# Reading an antibody interface with dodecin

The target is dodecin from Bacteroidota, a small flavin-binding protein. Its site spans several β-strands, part of a helix and the adjoining loop, mixing nonpolar and charged side chains.

Target sequence: MSIVKVIEVIASSENGFEDAVRNAVKEVSLTVKNIDSVYVKDFKVHVKNGEIASFGAICKVAFRVEH

Starting antibody Fv: VH: EVQLVQSGAEVKKPGSSVKVSCKASGYDFTDGYIHWVRQAPGQGLEWIGYIIPLFDTAKYAQKFQGRVTLTSDKSTSTAYMELSSLRSEDTAVYYCARSDFTSTPMDVWGQGTTVTVSS VL: DIQMTQSPSSLSASVGDRVTITCRASEHIFDFVSWYQQKPGKVPKLLIYNADSLEEGVPSRFSGSGSGTDFTLTISSLQPEDVATYYCQHRFSLPLTFGQGTRLEIK

This is the structural model for those sequences.
């Protein structure tokens, strides 16, 4: 049985929430192995001058630890 | 209970290297990040980078890329920072600090290690 | 890189005063700001995380507020032991930059 651990990261994108989540996985994968799934805790947007400037996602990235 | 204990002060010559240790106790060393932060005399705090001991993988501030190496030894619960090609402006107190994977900021700090680079 | 600019750089206040220190981020960072206290000759200590969450063991006279680019640390009634330098820091992206610090002294 592997143990699942969770790392919380914040990611953003100008191109939507899906892209923000992809950025989270991409960035975490540079330093974390065995990523299993992502739970998106919160969606946030930055609005500037009446328009959406960026899409933010607070992601809980689950990864497996094997011993 | 959670503690980070660092190695002692160092006096170094320009061009040499220094390796600072940071021993963790009171928690699962593989559960989170170890950050390195320095503070030059009379100056503010400067983030150097972090290591994830679980995977022994690191990220660095661009300013230090190529001169700093972060490593860890899970068997001794110890993180290391090695800074090479030392200059007088590297004279500072070097701190290790931990954060957990849930994005808690640096909640436990080591006592600091003074590195003096003689000019 | 995201710059964190603190204001003021230093201040003096009397015991019992309400003290306000501000921090401005060069980009919108939502609420991903922490505040640290460093007393003279001591190591930094976490006070506030996520802009307004008080760390365990920190006196309730400390509070944080703000979102986006403008953040505030407030000490509701200054005590003698609050003499320190205060730093804000963001965790929105790498590198994790600190503000330049605000030195607080007692008059």

Residues are numbered sequentially along each chain, without an antibody numbering scheme. All structures here are models, and every effect on binding is a prediction, not a measurement. Each trial is compared with the parent sequence, the best design up to that point.

## 1. Heavy-chain position 52

The first change is I to L at heavy-chain position 52, in CDR-H2, where the isoleucine rests against target T31.

This is predicted to destabilize the complex greatly, and the starting design remains the parent sequence. The model finds no reliable placement for the antibody. Leucine differs only in where it branches, and the contacts do not explain so large an effect.

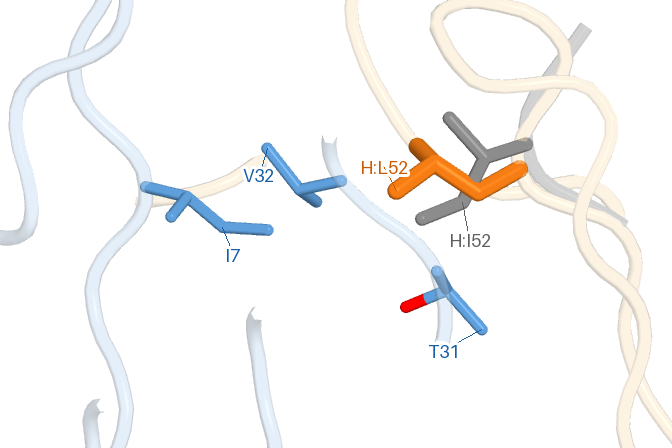
Heavy-chain I to L at position 52, overlaid on the parent pose near target I7, T31 and V32, with the old side chain gray, the new orange and the target blue. Only one of the repeated predictions is pictured each time, with dashes for its possible hydrogen bonds; the text goes by what most predictions agree on, which may be fewer bonds.

## 2. Light-chain position 31

This trial makes D to E at light-chain position 31, in CDR-L1. The aspartate forms a salt bridge with target K44.

The change is predicted to stabilize the complex and enters the parent sequence. Glutamate keeps the salt bridge, and its extra methylene may let the charges meet more comfortably.

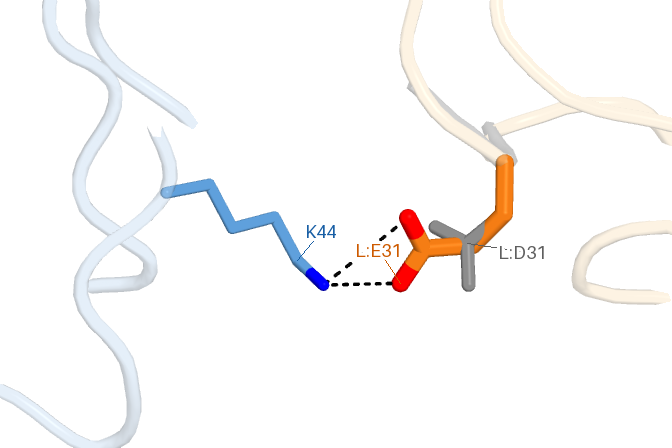
Light-chain D to E at position 31, beside target K44.

## 3. Heavy-chain 28 and 102, light-chain 28

The heavy chain takes D to T at position 28 and T to L at position 102, and the light chain H to L at position 28. The old residues respectively pair with target K5, graze E8 and lie against H46.

Strong destabilization is predicted, so all are dropped. No dependable binding arrangement emerges. Losing the salt bridge to K5 could matter, but the effects cannot be separated.

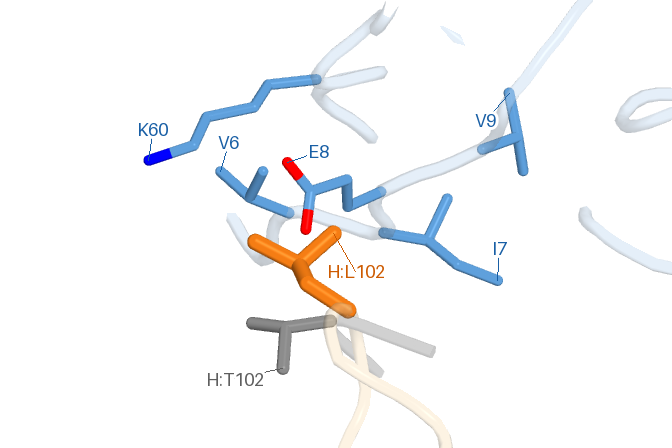
Heavy-chain T to L at position 102, overlaid on the parent pose near target I7, E8 and V9.

## 4. Heavy-chain 55, 57 and 102

The heavy-chain changes are F to I at position 55, T to F at position 57 and T to F at position 102. F55 nestles against target V32, K33 and F63. T57 touches target T31 and hydrogen-bonds to its backbone, while T102 skims E8.

Together they are predicted to destabilize the complex severely and are discarded. The antibody's position becomes uncertain. Phenylalanine cannot make the hydroxyl's hydrogen bond at 57, and 55 loses its ring, though neither is tested alone here.

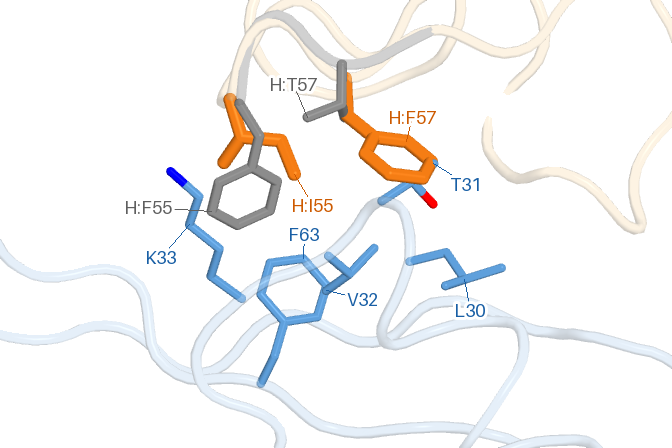
Heavy-chain F to I at position 55 and T to F at position 57, overlaid on the parent pose near target T31, V32, K33 and F63.

## 5. Heavy-chain position 101

Next comes F to K at heavy-chain position 101, in CDR-H3. The phenylalanine contacts target I7 and F63, and its backbone hydrogen-bonds to that of E8.

The complex is predicted to be far less stable, and F101 stays. The antibody adopts a different pose, with lysine only brushing target I10, A11 and S12. A charged side chain probably suits the nonpolar I7 and F63 patch poorly.

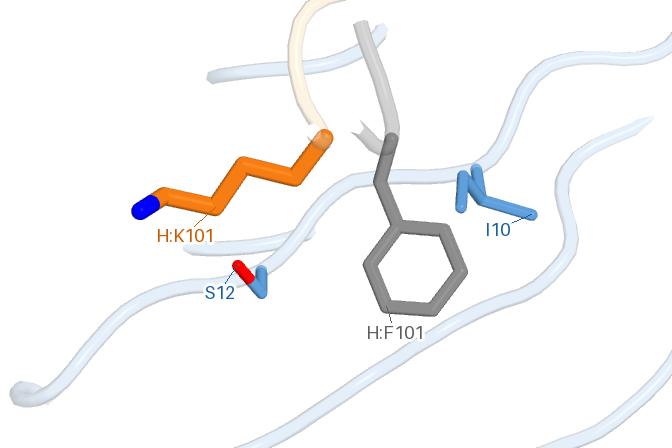
Heavy-chain F to K at position 101 near target I10 and S12, with the parent overlaid on the new pose.

## 6. Light-chain position 92

The change is F to Q at light-chain position 92, in CDR-L3, where the ring covers target I10.

This is predicted to destabilize the complex and is not kept. Glutamine makes only glancing contact with I10 and S12. A polar amide is likely a poorer cover for isoleucine.

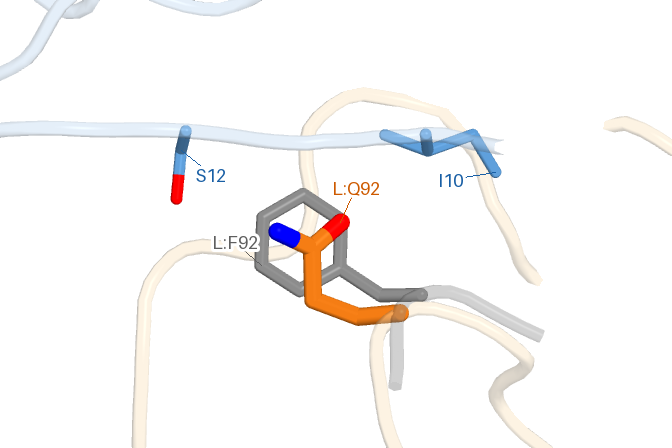
Light-chain F to Q at position 92, near target I10 and S12.

## 7. Heavy-chain position 55

Here F to M at heavy-chain position 55 replaces the ring that meets target V32, K33 and F63.

The prediction is a large loss of stability, so F55 remains. No trustworthy pose is found. Methionine, like isoleucine in trial 4, is nonpolar, which suggests that the ring's size and flat shape matter too.

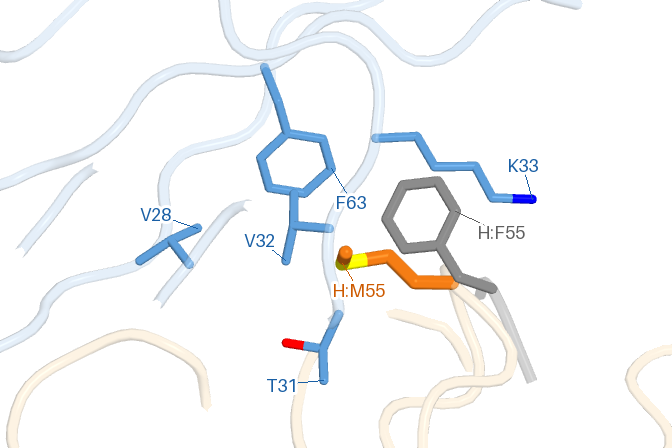
Heavy-chain F to M at position 55, overlaid on the parent pose near target V32, K33 and F63.

## 8. Heavy-chain position 102

This trial makes T to D at heavy-chain position 102, which lightly touches target E8.

It is predicted to destabilize the complex sharply and is set aside. The model cannot settle on a placement. Repulsion from E8 may contribute, but neutral replacements also appear in the losses of trials 3 and 4. Threonine may instead help shape the loop.

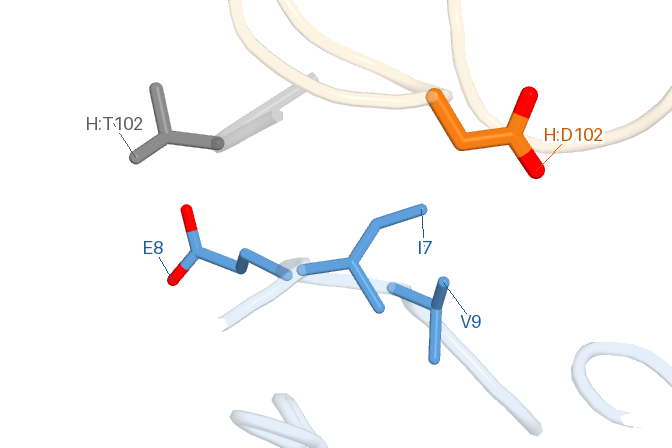
Heavy-chain T to D at position 102, overlaid on the parent pose near target I7, E8 and V9.

## 9. Heavy-chain position 54

The change is L to Y at heavy-chain position 54, in CDR-H2. The leucine sits against target F63 and V65.

Marked destabilization is predicted, and L54 stays. The binding mode is left unresolved. Tyrosine may be too long, or its hydroxyl too polar, for this spot.

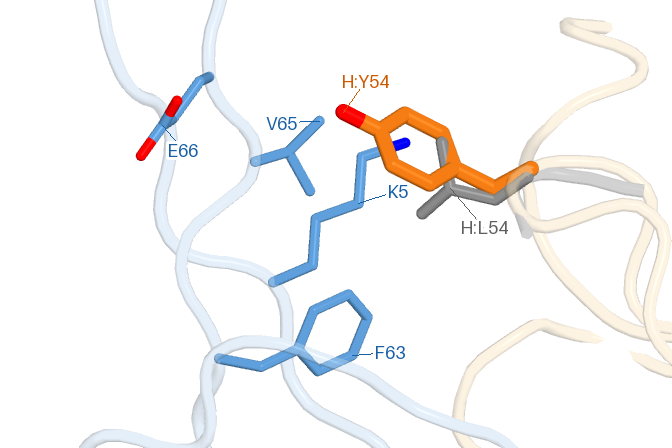
Heavy-chain L to Y at position 54, overlaid on the parent pose near target F63 and V65.

## 10. Heavy-chain 52, 59 and 101

The heavy chain takes I to L at position 52, K to R at position 59 and F to W at position 101. In the current parent sequence, I52 grazes target T31 and V32, while K59 pairs with E27 and touches L30 and T31. F101 meets I7, F63 and the E8 backbone.

The combination is predicted to stabilize the complex, and all three changes are carried forward. L52 sits more firmly against T31, R59 retains E27 and T31 but not L30, and W101 preserves the phenylalanine's contacts. Light-chain F32 gains contact with target K44, while heavy-chain D28 loses its salt bridge to K5.

The larger ring may cover the nonpolar patch better, but no single change can take the credit. Compare trial 1: the effect of leucine at 52 seems to depend on the surrounding sequence.

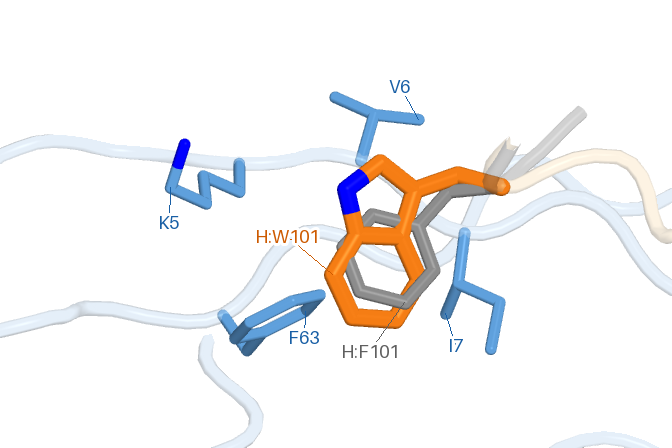
Heavy-chain F to W at position 101, near target K5, V6, I7 and F63.

## 11. Heavy-chain 33 and 52, light-chain 94

The changes are heavy-chain Y to N at position 33 and L to N at position 52, plus light-chain L to I at position 94. The old residues respectively contact target I7, contact T31 and skim E27.

These are predicted to destabilize the complex substantially, and none is kept. N33 and I94 make no lasting target contact, N52 only brushes T31 and V32, and light-chain R91 loses contact with I10. Reduced nonpolar coverage is a plausible shared cause.

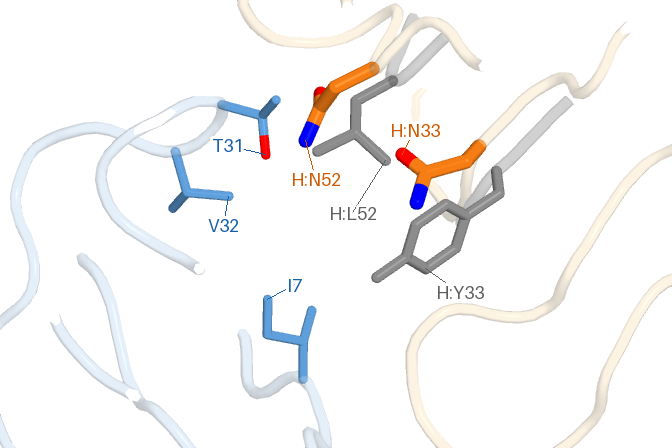
Heavy-chain Y to N at position 33 and L to N at position 52, near target I7, T31 and V32.

## 12. Heavy-chain 59 and 102, light-chain 30

This trial combines heavy-chain R to K at position 59 and T to Q at position 102 with light-chain F to L at position 30. R59 engages target E27 and T31, T102 now rests against E8, and F30 lies across K44, V45 and G56.

A much less stable complex is predicted, so the parent sequence stands. No credible pose results. Lysine serves at 59 in earlier designs, which points tentatively toward the other two changes.

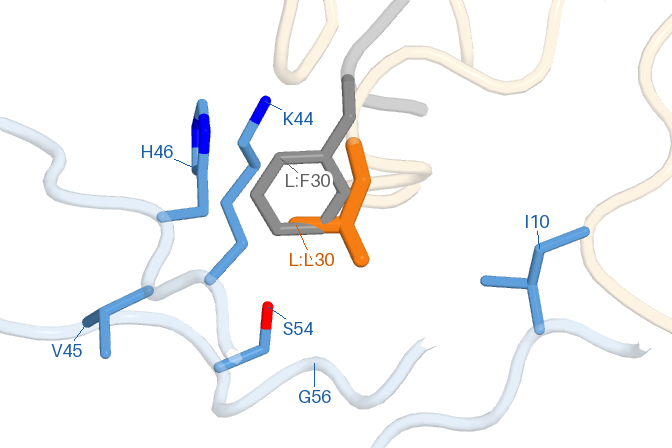
Light-chain F to L at position 30, near target K44, V45 and G56.

## 13. Light-chain position 32

The change is F to W at light-chain position 32, in CDR-L1, whose ring contacts target I10, K44 and I58.

Tryptophan is predicted to destabilize the complex heavily and is dropped. The antibody cannot be placed with confidence. The space among these side chains may be too tight for a double ring.

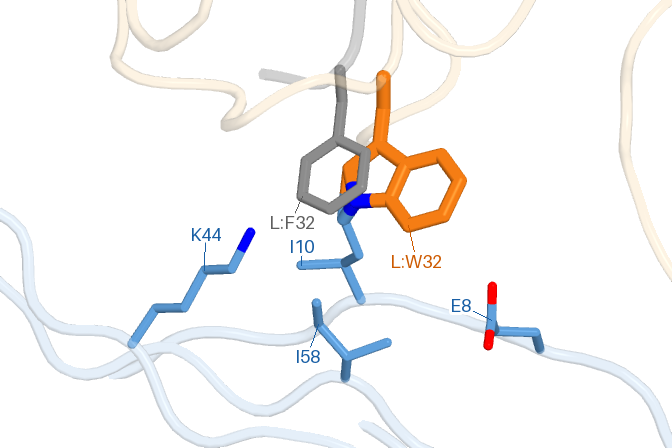
Light-chain F to W at position 32, near target I10, K44 and I58.

## 14. Light-chain position 92

Next is F to M at light-chain position 92, replacing the ring against target I10.

Predicted stability is essentially unchanged, and the parent sequence keeps F92. Methionine maintains the I10 contact, although light-chain F32 loses touch with K44. Set beside glutamine in trial 6, this suggests that nonpolar character matters more here than aromaticity.

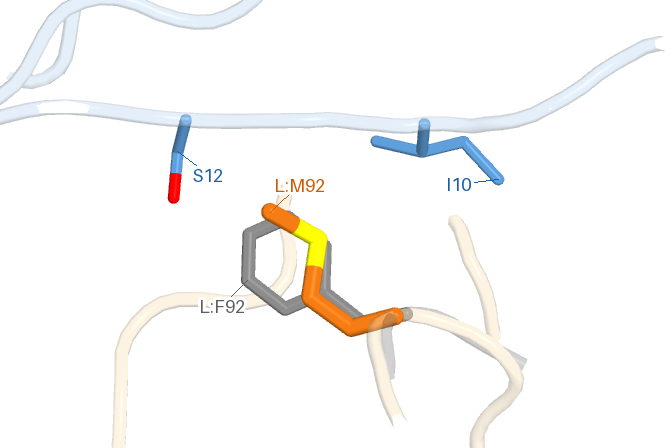
Light-chain F to M at position 92, near target I10 and S12.

## 15. Light-chain position 30

This trial makes F to D at light-chain position 30, where the ring spans target K44, V45 and G56.

The change is predicted to destabilize the complex considerably and is not adopted. The pose shifts, and aspartate only grazes K44. A nearby opposite charge apparently cannot replace the ring's broad contact, a reading compatible with the smaller leucine in trial 12.

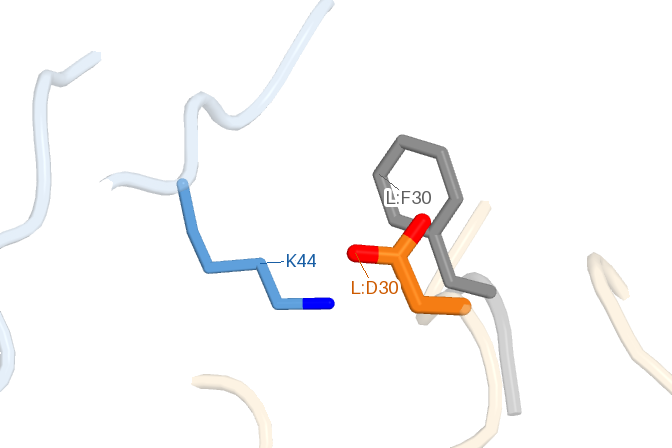
Light-chain F to D at position 30 near target K44, with the parent overlaid on the new pose.

## What the predictions favor

The best design comes from trial 10 and carries light-chain E31 with heavy-chain L52, R59 and W101. It is predicted to form a far more stable complex than the starting design, with moderate confidence in the modeled interface.

Final sequence: VH: EVQLVQSGAEVKKPGSSVKVSCKASGYDFTDGYIHWVRQAPGQGLEWIGYILPLFDTARYAQKFQGRVTLTSDKSTSTAYMELSSLRSEDTAVYYCARSDWTSTPMDVWGQGTTVTVSS VL: DIQMTQSPSSLSASVGDRVTITCRASEHIFEFVSWYQQKPGKVPKLLIYNADSLEEGVPSRFSGSGSGTDFTLTISSLQPEDVATYYCQHRFSLPLTFGQGTRLEIK

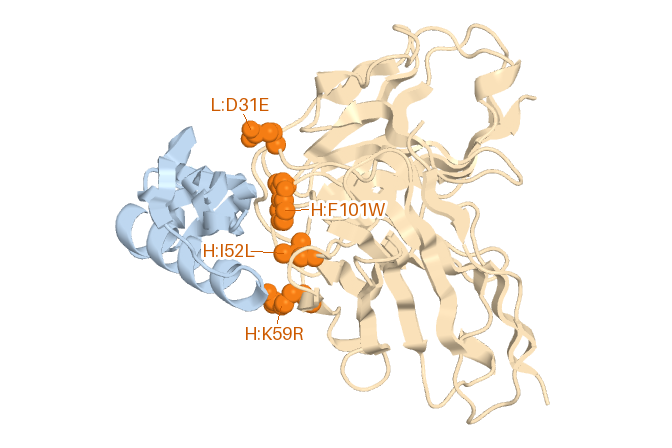
The final complex, with the target pale blue, the antibody pale orange and the changed side chains as orange spheres.

The predictions favor close-fitting nonpolar coverage of the strands. Around target I7, F63 and V65, the heavy chain supplies an aromatic at 101, phenylalanine at 55 and leucine at 54, supported by Y33. Around target I10, I58 and K44 to V45, the light chain supplies phenylalanines at 30 and 32 and a nonpolar residue, F or M, at 92.

Polar partners complete the modeled interface. Light-chain E31 pairs with target K44, heavy-chain R59 with E27, and heavy-chain D31 with K5. Heavy-chain T57 and the backbone of W101 hydrogen-bond to the target backbone at T31 and E8, respectively.

The predictions discourage charged or polar replacements for the contacting rings, larger side chains at heavy-chain 54 or light-chain 32, and loss of the ring at heavy-chain 55. They also favor keeping heavy-chain T102, though only aspartate is tested there alone, and judging heavy-chain L52 together with the changes that accompany it.